User: The target is the Stage 0 sporulation protein A homolog from Bacillota.

Target sequence: MNINEMTVLICDDSMFARKKLSMSISGFGVKAVYEAADGEEAVSKYKEFKPDVVFMDIIMPKVTGIEALKQIIAEDPDAKVIMASSVGTQSHLKDALKSGAVDFLQKPIADNDALNVLENVAKGVL

Starting nanobody: QVQLQESGGGLVQPGGSLRLSCAASGTTFGDGLMGWYRQAPGKERELVASITFTGRTGYAESVEGRFTISRDNVKNTLYLQMNSLKPEDTAMYYCRDFFTSSWGQGTQVTVSS

Backbone model:
């Protein structure tokens, strides 16, 4: 698939971080970008929109990013969730990866790293 | 720091098969995504296959149906089964642990008659 056919969901409780990443991803020419401010909204929007890629912050209110990941994978084992972390604890990241996250990126997410992930998903290699 | 060691490369005729292995020294693999990259002379290194801890795989279109990635989480070994090899598969092959950002030193695959 091409990048311009992709839909992306960005899940982060920080409005600044969420909007910054949303602007970067929109700038790559994706079809649509959806946003969630907590894990409950992330699960709901995943079910509604079935995005091609999810960027998921690990720590969010209501439902954590890891809990949201587990719920999403339970409904869609093919979901492509990239974890984002501003707190680099290996135990949180290991739990996410063991639960089926495809990759992780450290916040702040660089444009080149986000684009590389999207390109690899579009190519089918992720 | 994890050290990765690739093995199993060699010279093979078109249509042949090879099985590459990647082993971690000193510690276990990370619990995340593992991948095989290749780099042909004069080209950039490209990701050709990936596998998650839970066993979900992805392949580049150029190798899909011919290559199979697998992992053994008990032996901490990553594999790439390469069938129906073509001259354009000639490259240095690298394994990568995405969690630690570790690379191996590579193993050469040469497909030539």
């Amino acid at each position: 698939m091409n990048i311009n056919e992709m839909t992306v969901l960005i899940c982060d409780d920080s409005m600044f971080a969420r909007k910054k990443l949303s602007m970067s991803i929109s700038g790559f020419g994706v079809k649509a970008v959806y946003e969630a401010a907590d894990g409950e909204e992330a699960v709901s929007k995943y079910k509604e929109f079935k995005p091609d890629v999810v960027f998921m912050d690990i720590i969010m209110p209501k439902v954590t990013g890891i809990e949201a990941l587990k719920q999403i994978i339970a409904e869609d084992p093919d979901a492509k969730v990239i974890m984002a972390s501003s707190v680099g604890t290996q135990s949180h990241l290991k739990d996410a990866l063991k639960s089926g996250a495809v990759d992780f990126l450290q916040k702040p997410i660089a444009d080149n790293d986000a684009l590389n992930v999207l390109e690899n998903v579009a190519k089918g290699v992720l | 720091q994890v050290q990765l060691q690739e093995s199993g490369g060699g010279l093979v005729q078109p249509g042949g098969s090879l099985r590459l292995s990647c082993a971690a020294s000193g510690t276990t693999f990370g619990d995340g995504l593992m991948g095989w990259y290749r780099q042909a002379p004069g080209k950039e290194r490209e990701l050709v296959a990936s596998i998650t801890f839970t066993g979900r795989t992805g392949y580049a279109e150029s190798v899909e149906g011919r290559f199979t990635i697998s992992r053994d989480n008990v032996k901490n070994t990553l594999y790439l089964q390469m069938n129906s090899l073509k001259p354009e598969d000639t490259a240095m092959y690298y394994c990568r642990d995405f969690f630690t950002s570790s690379w191996g030193q590579g193993t050469q695959v040469t497909v030539s008659s």

Nothing here is measured in a lab; every structure and outcome is a computer prediction.

Binder G30, numbered sequentially along the chain, has no stable contact with the target. Would G30F make the binder better?

Reply: Probably not; it looks worse. The variant has no reliably predicted binding pose, so contacts cannot explain the drop. The starting design remains the current lead.

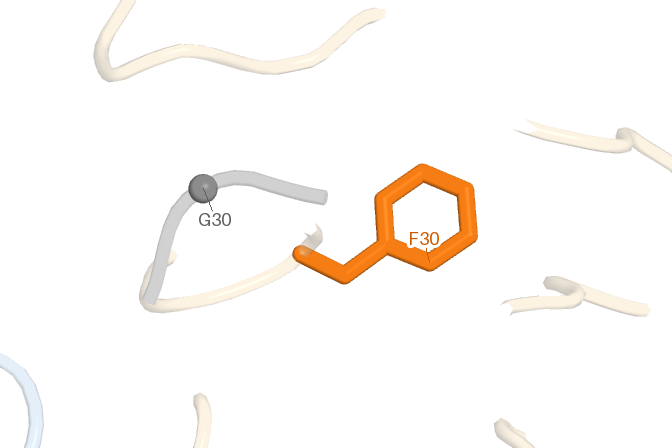
G30F overlaid on the earlier pose, with the old side chain gray and the new one orange; target residues, blue in other close-ups, are too distant to appear. Dashes in these pictures mark polar contacts in a single prediction; the text follows the consensus of the predictions, so the two can differ.

User: Binder S50 hydrogen-bonds to the backbone of target V125, and binder T54 grazes target K98, S99 and G100. How does S50Y+T54Q affect the thermodynamic favourability of binding?

Reply: It is predicted to go down, and the pose becomes uncertain. Tyrosine may be too large to replace a serine lying against the target backbone, though T54Q could also contribute.

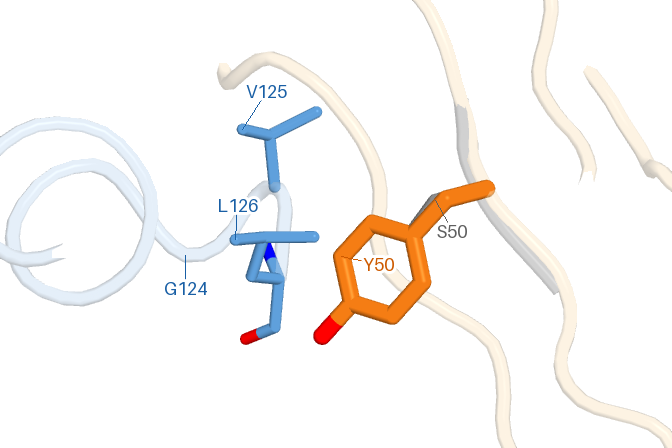
S50Y overlaid on the earlier pose, beside target G124, V125 and L126.

User: Binder G32 lightly touches target L97. Is the effect of G32Y on affinity positive, negative, or null?

Reply: Negative, in the prediction. No dependable pose emerges. Perhaps there is no room for a ring, or CDR1 needs a backbone shape that glycine adopts more easily.

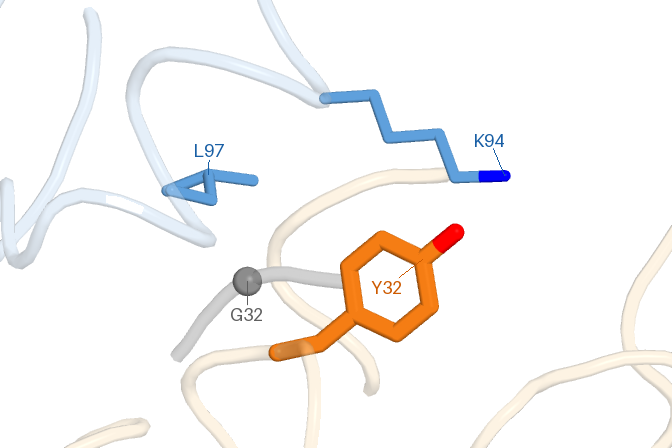
G32Y with target K94 and L97.

User: Binder F99, in CDR3, rests against target L93, K94, L97 and F104. Suppose someone swaps in F99L. Would that be an upgrade for binding?

Reply: No, a predicted downgrade, with the binder's placement left unclear. Leucine is still hydrophobic, but this largely nonpolar patch probably suits the broader face of an aromatic ring.

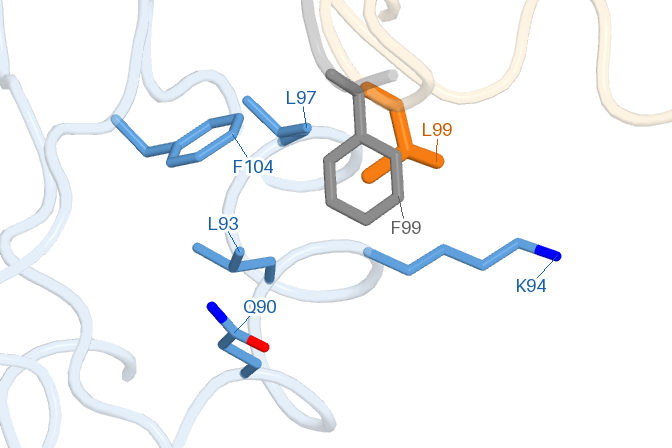
F99L with target Q90, L93, K94, L97 and F104.

User: Binder D31 lies against target K98, and binder T54 skims target K98 through G100. Does the D31E+T54S variant bind more tightly than the current lead?

Reply: No, it is expected to bind less tightly. Both substitutions are conservative, lengthening an acid and removing a methyl group. The variant lacks a trustworthy pose, and neither can be singled out as the cause.

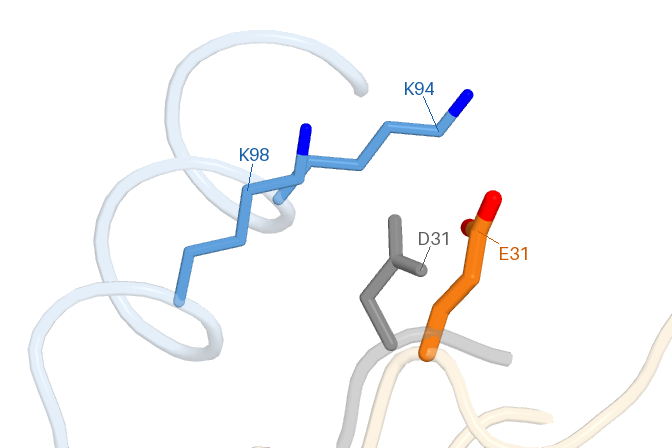
D31E with target K94 and K98.

User: Binder L33, in CDR1, contacts target L126. Is the L33P variant worse at binding than the current lead?

Reply: No, it is predicted to be far better, and it becomes the current lead. P33 sits against target L97 and V102. Contacts also appear between binder D31 and target K94, binder L47 and target L126, and binder F98 and target D103. Proline's compact ring may fit this hydrophobic spot while restraining the loop, helping the surrounding residues settle onto the target.

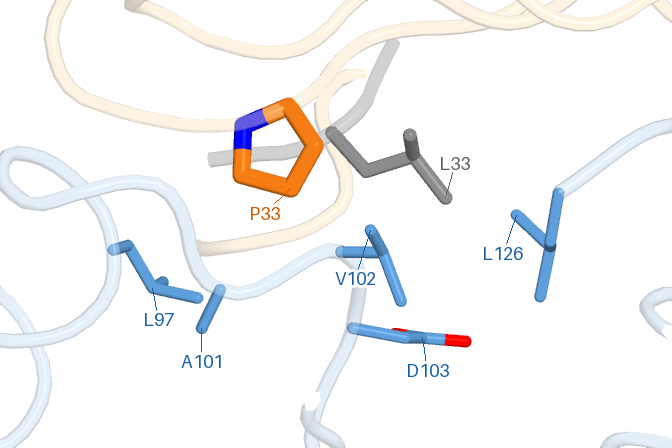
L33P with target L97, A101, V102, D103 and L126.

User: With P33 in place, binder G30 still makes no lasting target contact. Would G30F make this binder better?

Reply: Probably, yes, and it is carried forward. F30 makes no consistent contact either, but neighbouring D31 gains a salt bridge to target K98, suggesting an indirect effect through loop shape. The same substitution hurts the starting design, so its value appears to depend on P33.

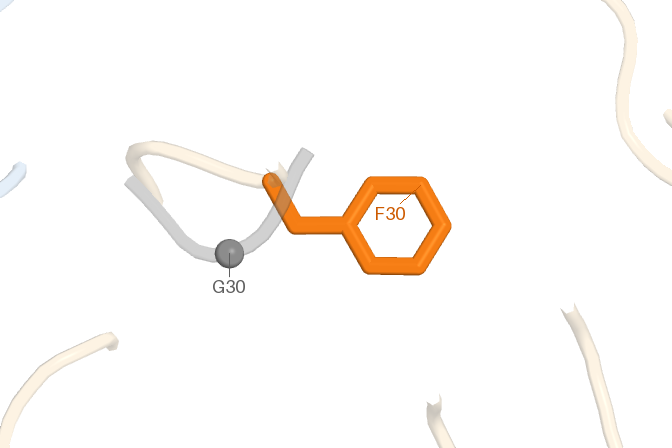
G30F, with no target residue near enough to show.

User: Binder S50 retains its hydrogen bond to the backbone of target V125. How does S50L affect the favourability of binding?

Reply: It goes down sharply in the prediction, leaving no convincing pose. Leucine's side chain cannot make that hydrogen bond, and its bulk may crowd the target's C-terminal tail.

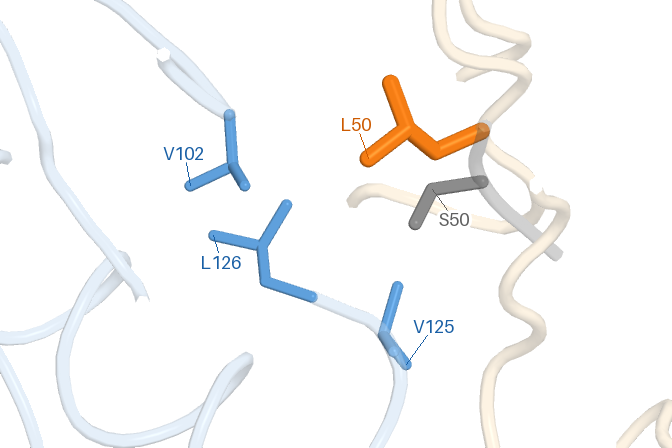
S50L with target V102, V125 and L126.

User: Binder R56 leans on target D78 and K80, close to the lysine's like charge. Is the effect of R56V on affinity positive, negative, or null?

Reply: Strongly negative, as computed, and the binder cannot be placed with confidence. Valine removes the possible repulsion, but it probably lacks the reach and polar groups to engage the target loop around D78.

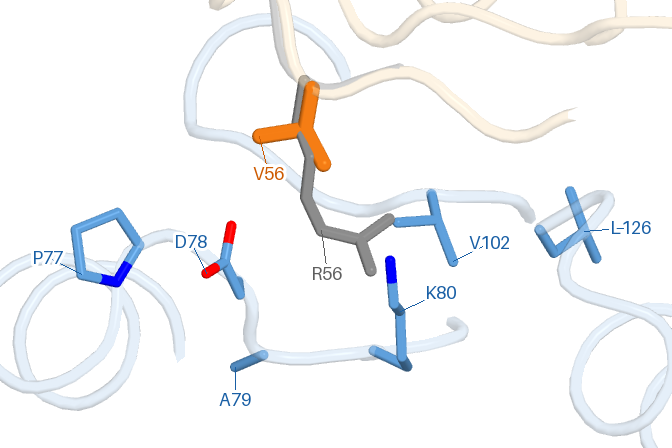
R56V with target P77, D78, A79 and K80.

User: Binder G32 still just brushes target L97. Would swapping in G32A be an upgrade?

Reply: No, a large predicted downgrade. A32 brushes the same leucine, so the contacts do not explain it. Since alanine and tyrosine both hurt, the loop may depend on glycine's backbone freedom.

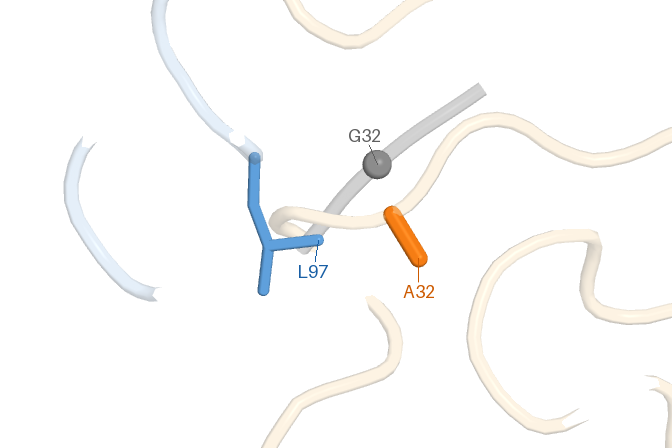
G32A with target L97.

User: Binder S50 bonds to the backbone of target V125, while binder G58 has only glancing contact with target G124 and V125. Does S50L+G58F bind more tightly than the current lead?

Reply: No, much less tightly by prediction, with an unresolved pose. S50L alone causes a large drop, so this variant says little about G58F.

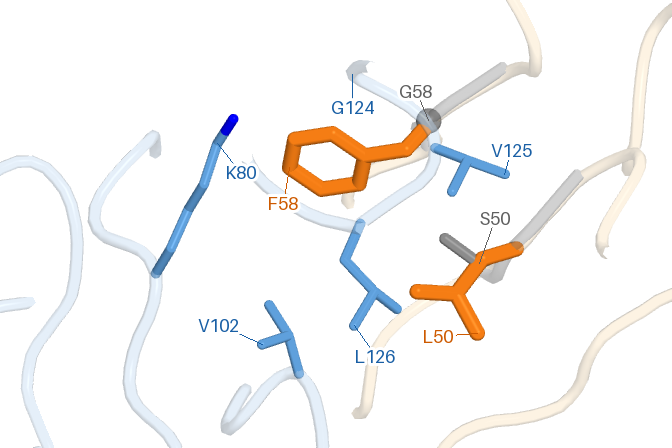
S50L+G58F overlaid on the earlier pose, with target K80, V102, G124, V125 and L126.

User: Binder F53 rests on target K98, and binder F99 on target L93, K94 and L97. Is F53Y+F99Y worse at binding than the current lead?

Reply: No, it is modelled as better, and both substitutions are kept. The tyrosines contact the same residues of the target helix. They preserve the rings while adding hydroxyls that may suit the lysines and nearby water. Either or both could be responsible.

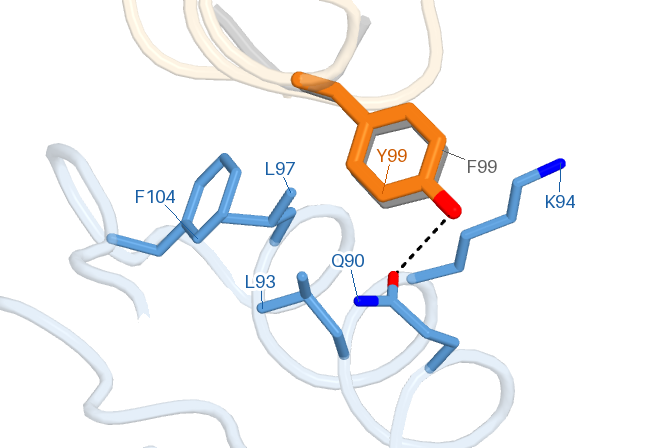
F99Y with target Q90, L93, K94, L97 and F104.

User: Binder R56 still lies against target D78 and K80. Would R56W make the binder better?

Reply: Probably not; it looks worse. W56 contacts target K80 and L126 but gives up target D78. Together with the valine result, this suggests that hydrophobic surface is a poor replacement for a long, positive side chain near that acid.

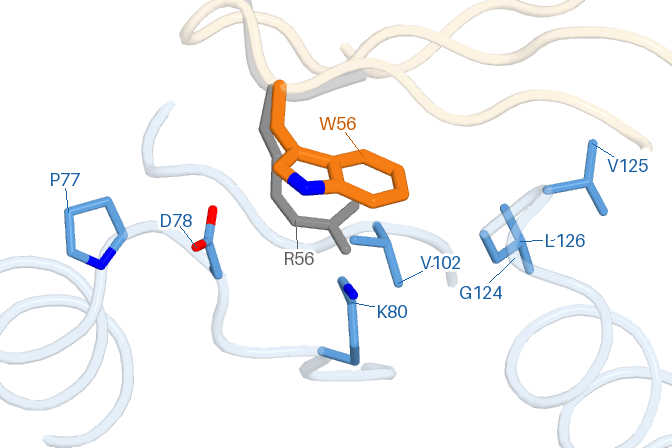
R56W with target residues including D78, K80 and L126.

User: Binder S50 hydrogen-bonds to target V125, and binder Y59 pairs backbone to backbone with target G124. How does S50P+Y59N affect the favourability of binding?

Reply: It is computed to fall steeply. P50 presses against target V125 and L126, while binder N59 only skims target G124 and V125. Losing the hydrogen bonds to the tail is a likely cause, although the substitutions' separate effects are unknown.

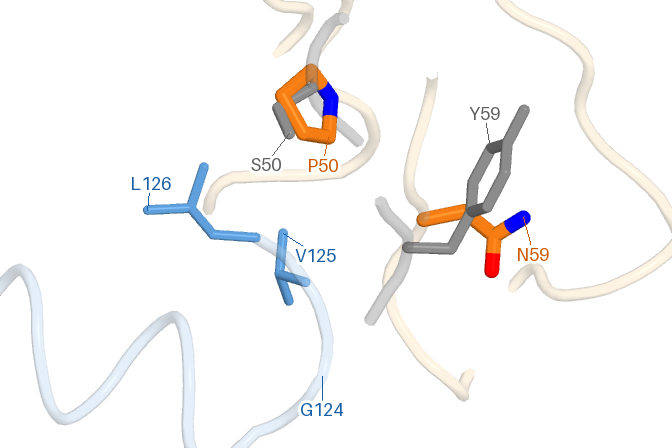
S50P+Y59N with target G124, V125 and L126.

User: Binder T52 nestles against target G100 and V102. Is the effect of T52Q on affinity positive, negative, or null?

Reply: Negative, by a wide predicted margin. Q52 keeps only target V102. Binder P33 loses that valine, and binder D31 loses the salt bridge it makes with target K94 in the current lead.

There are gains too: binder L47 reaches target N120, binder R56 trades packing for a salt bridge with target D78, and binder R96 pairs with target D103. The longer glutamine may disturb a close central fit in a way that new salt bridges cannot repay.

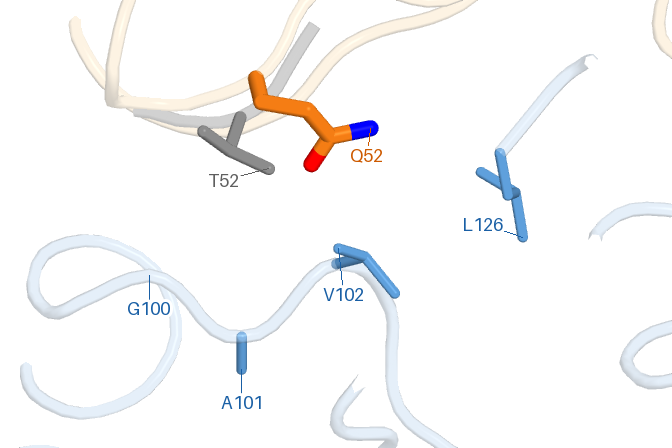
T52Q with target G100, A101, V102 and L126.

User: Binder G58 grazes target G124 and V125, binder Y59 has its backbone bond to target G124, and binder S101 has no persistent contact. Suppose someone swaps in G58R+Y59D+S101K. Would that be an upgrade?

Reply: Yes, a predicted upgrade, and it becomes the current lead. Binder K101 forms a salt bridge with target D103 and lies against target F104, hydrogen-bonding to its backbone. Binder R58 bonds to the backbone of target D78 and contacts target V125, L126 and the like-charged K80. Binder D59 only brushes target K123 through V125.

Elsewhere, binder R56 leaves target K80 and exchanges packing on target D78 for a salt bridge. Binder A60 meets target V125, and binder E61 pairs backbones with target K123. Better charge pairing with the target's acids is a plausible reason, but this variant alone cannot assign credit.

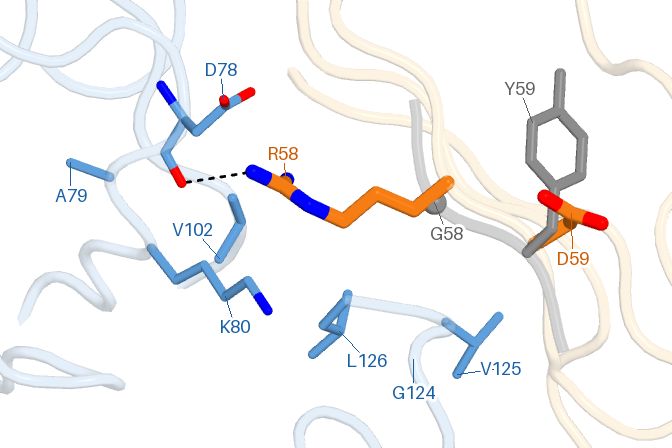
G58R+Y59D with target residues including D78, K80, G124, V125 and L126.

User: Binder R58 now spans target D78, K80, V125 and L126. Does the R58G variant bind more tightly than the current lead?

Reply: No, it is predicted to bind about as tightly, so R58 stays. G58 scarcely touches target G124 and V125, but binder D59 gains a backbone bond to target G124. Binder R56 swaps its salt bridge for packing on target D78, again near target K80. These shifts may partly compensate. R58 looks dispensable despite its contacts, which points to Y59D, S101K or both as the source of the preceding gain.

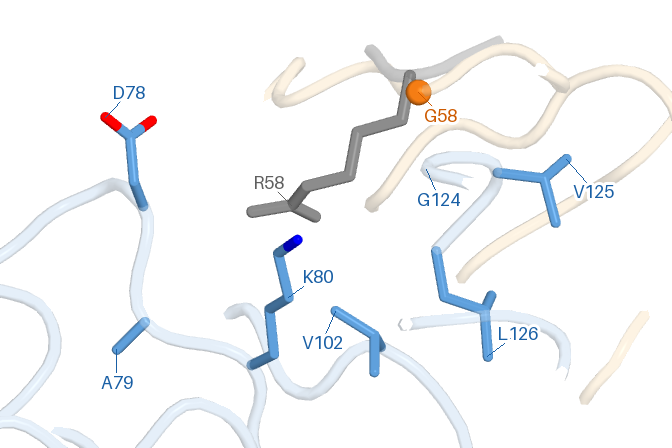
R58G with target residues including D78, K80, G124, V125 and L126.

User: Which design comes out best overall?

Reply: The one carrying G30F+L33P+F53Y+G58R+Y59D+F99Y+S101K. It is predicted to bind far better than the starting nanobody, with a confidently modelled interface.

Final sequence: QVQLQESGGGLVQPGGSLRLSCAASGTTFFDGPMGWYRQAPGKERELVASITYTGRTRDAESVEGRFTISRDNVKNTLYLQMNSLKPEDTAMYYCRDFYTKSWGQGTQVTVSS

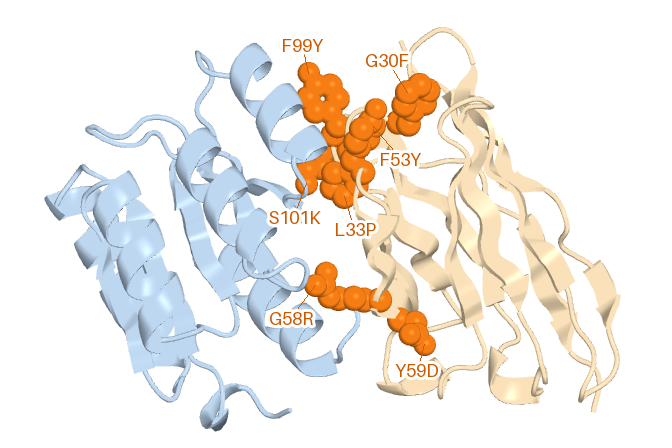
The whole final complex, with the target pale blue, the binder pale orange and side chains that differ from the start as orange spheres.

User: What does this target want from a binder?

Reply: The predictions favour a compact centre, with binder P33 against target L97 and V102, binder T52 against that same valine, and glycine at binder position 32. Along the target helix they favour aromatics: binder Y99 over target L93, K94 and L97, and binder Y53 on target K98. Acidic binder D31 complements those lysines, while binder F30 helps only in the design that has P33.

At the target's tail, they favour small, hydrogen-bonding binder S50 against the backbone of target V125, supported by nonpolar binder L47 and A60 and by backbone pairing from binder position 59 or 61. Long, positive side chains suit the target's acids: binder R56 at target D78 and, less certainly, binder K101 at target D103. Binder position 58 accepts either arginine or glycine.

The predictions argue against enlarging binder G32, replacing S50 with a bulky or nonpolar residue, lengthening T52 to glutamine, making R56 hydrophobic, or trading the ring at position 99 for leucine.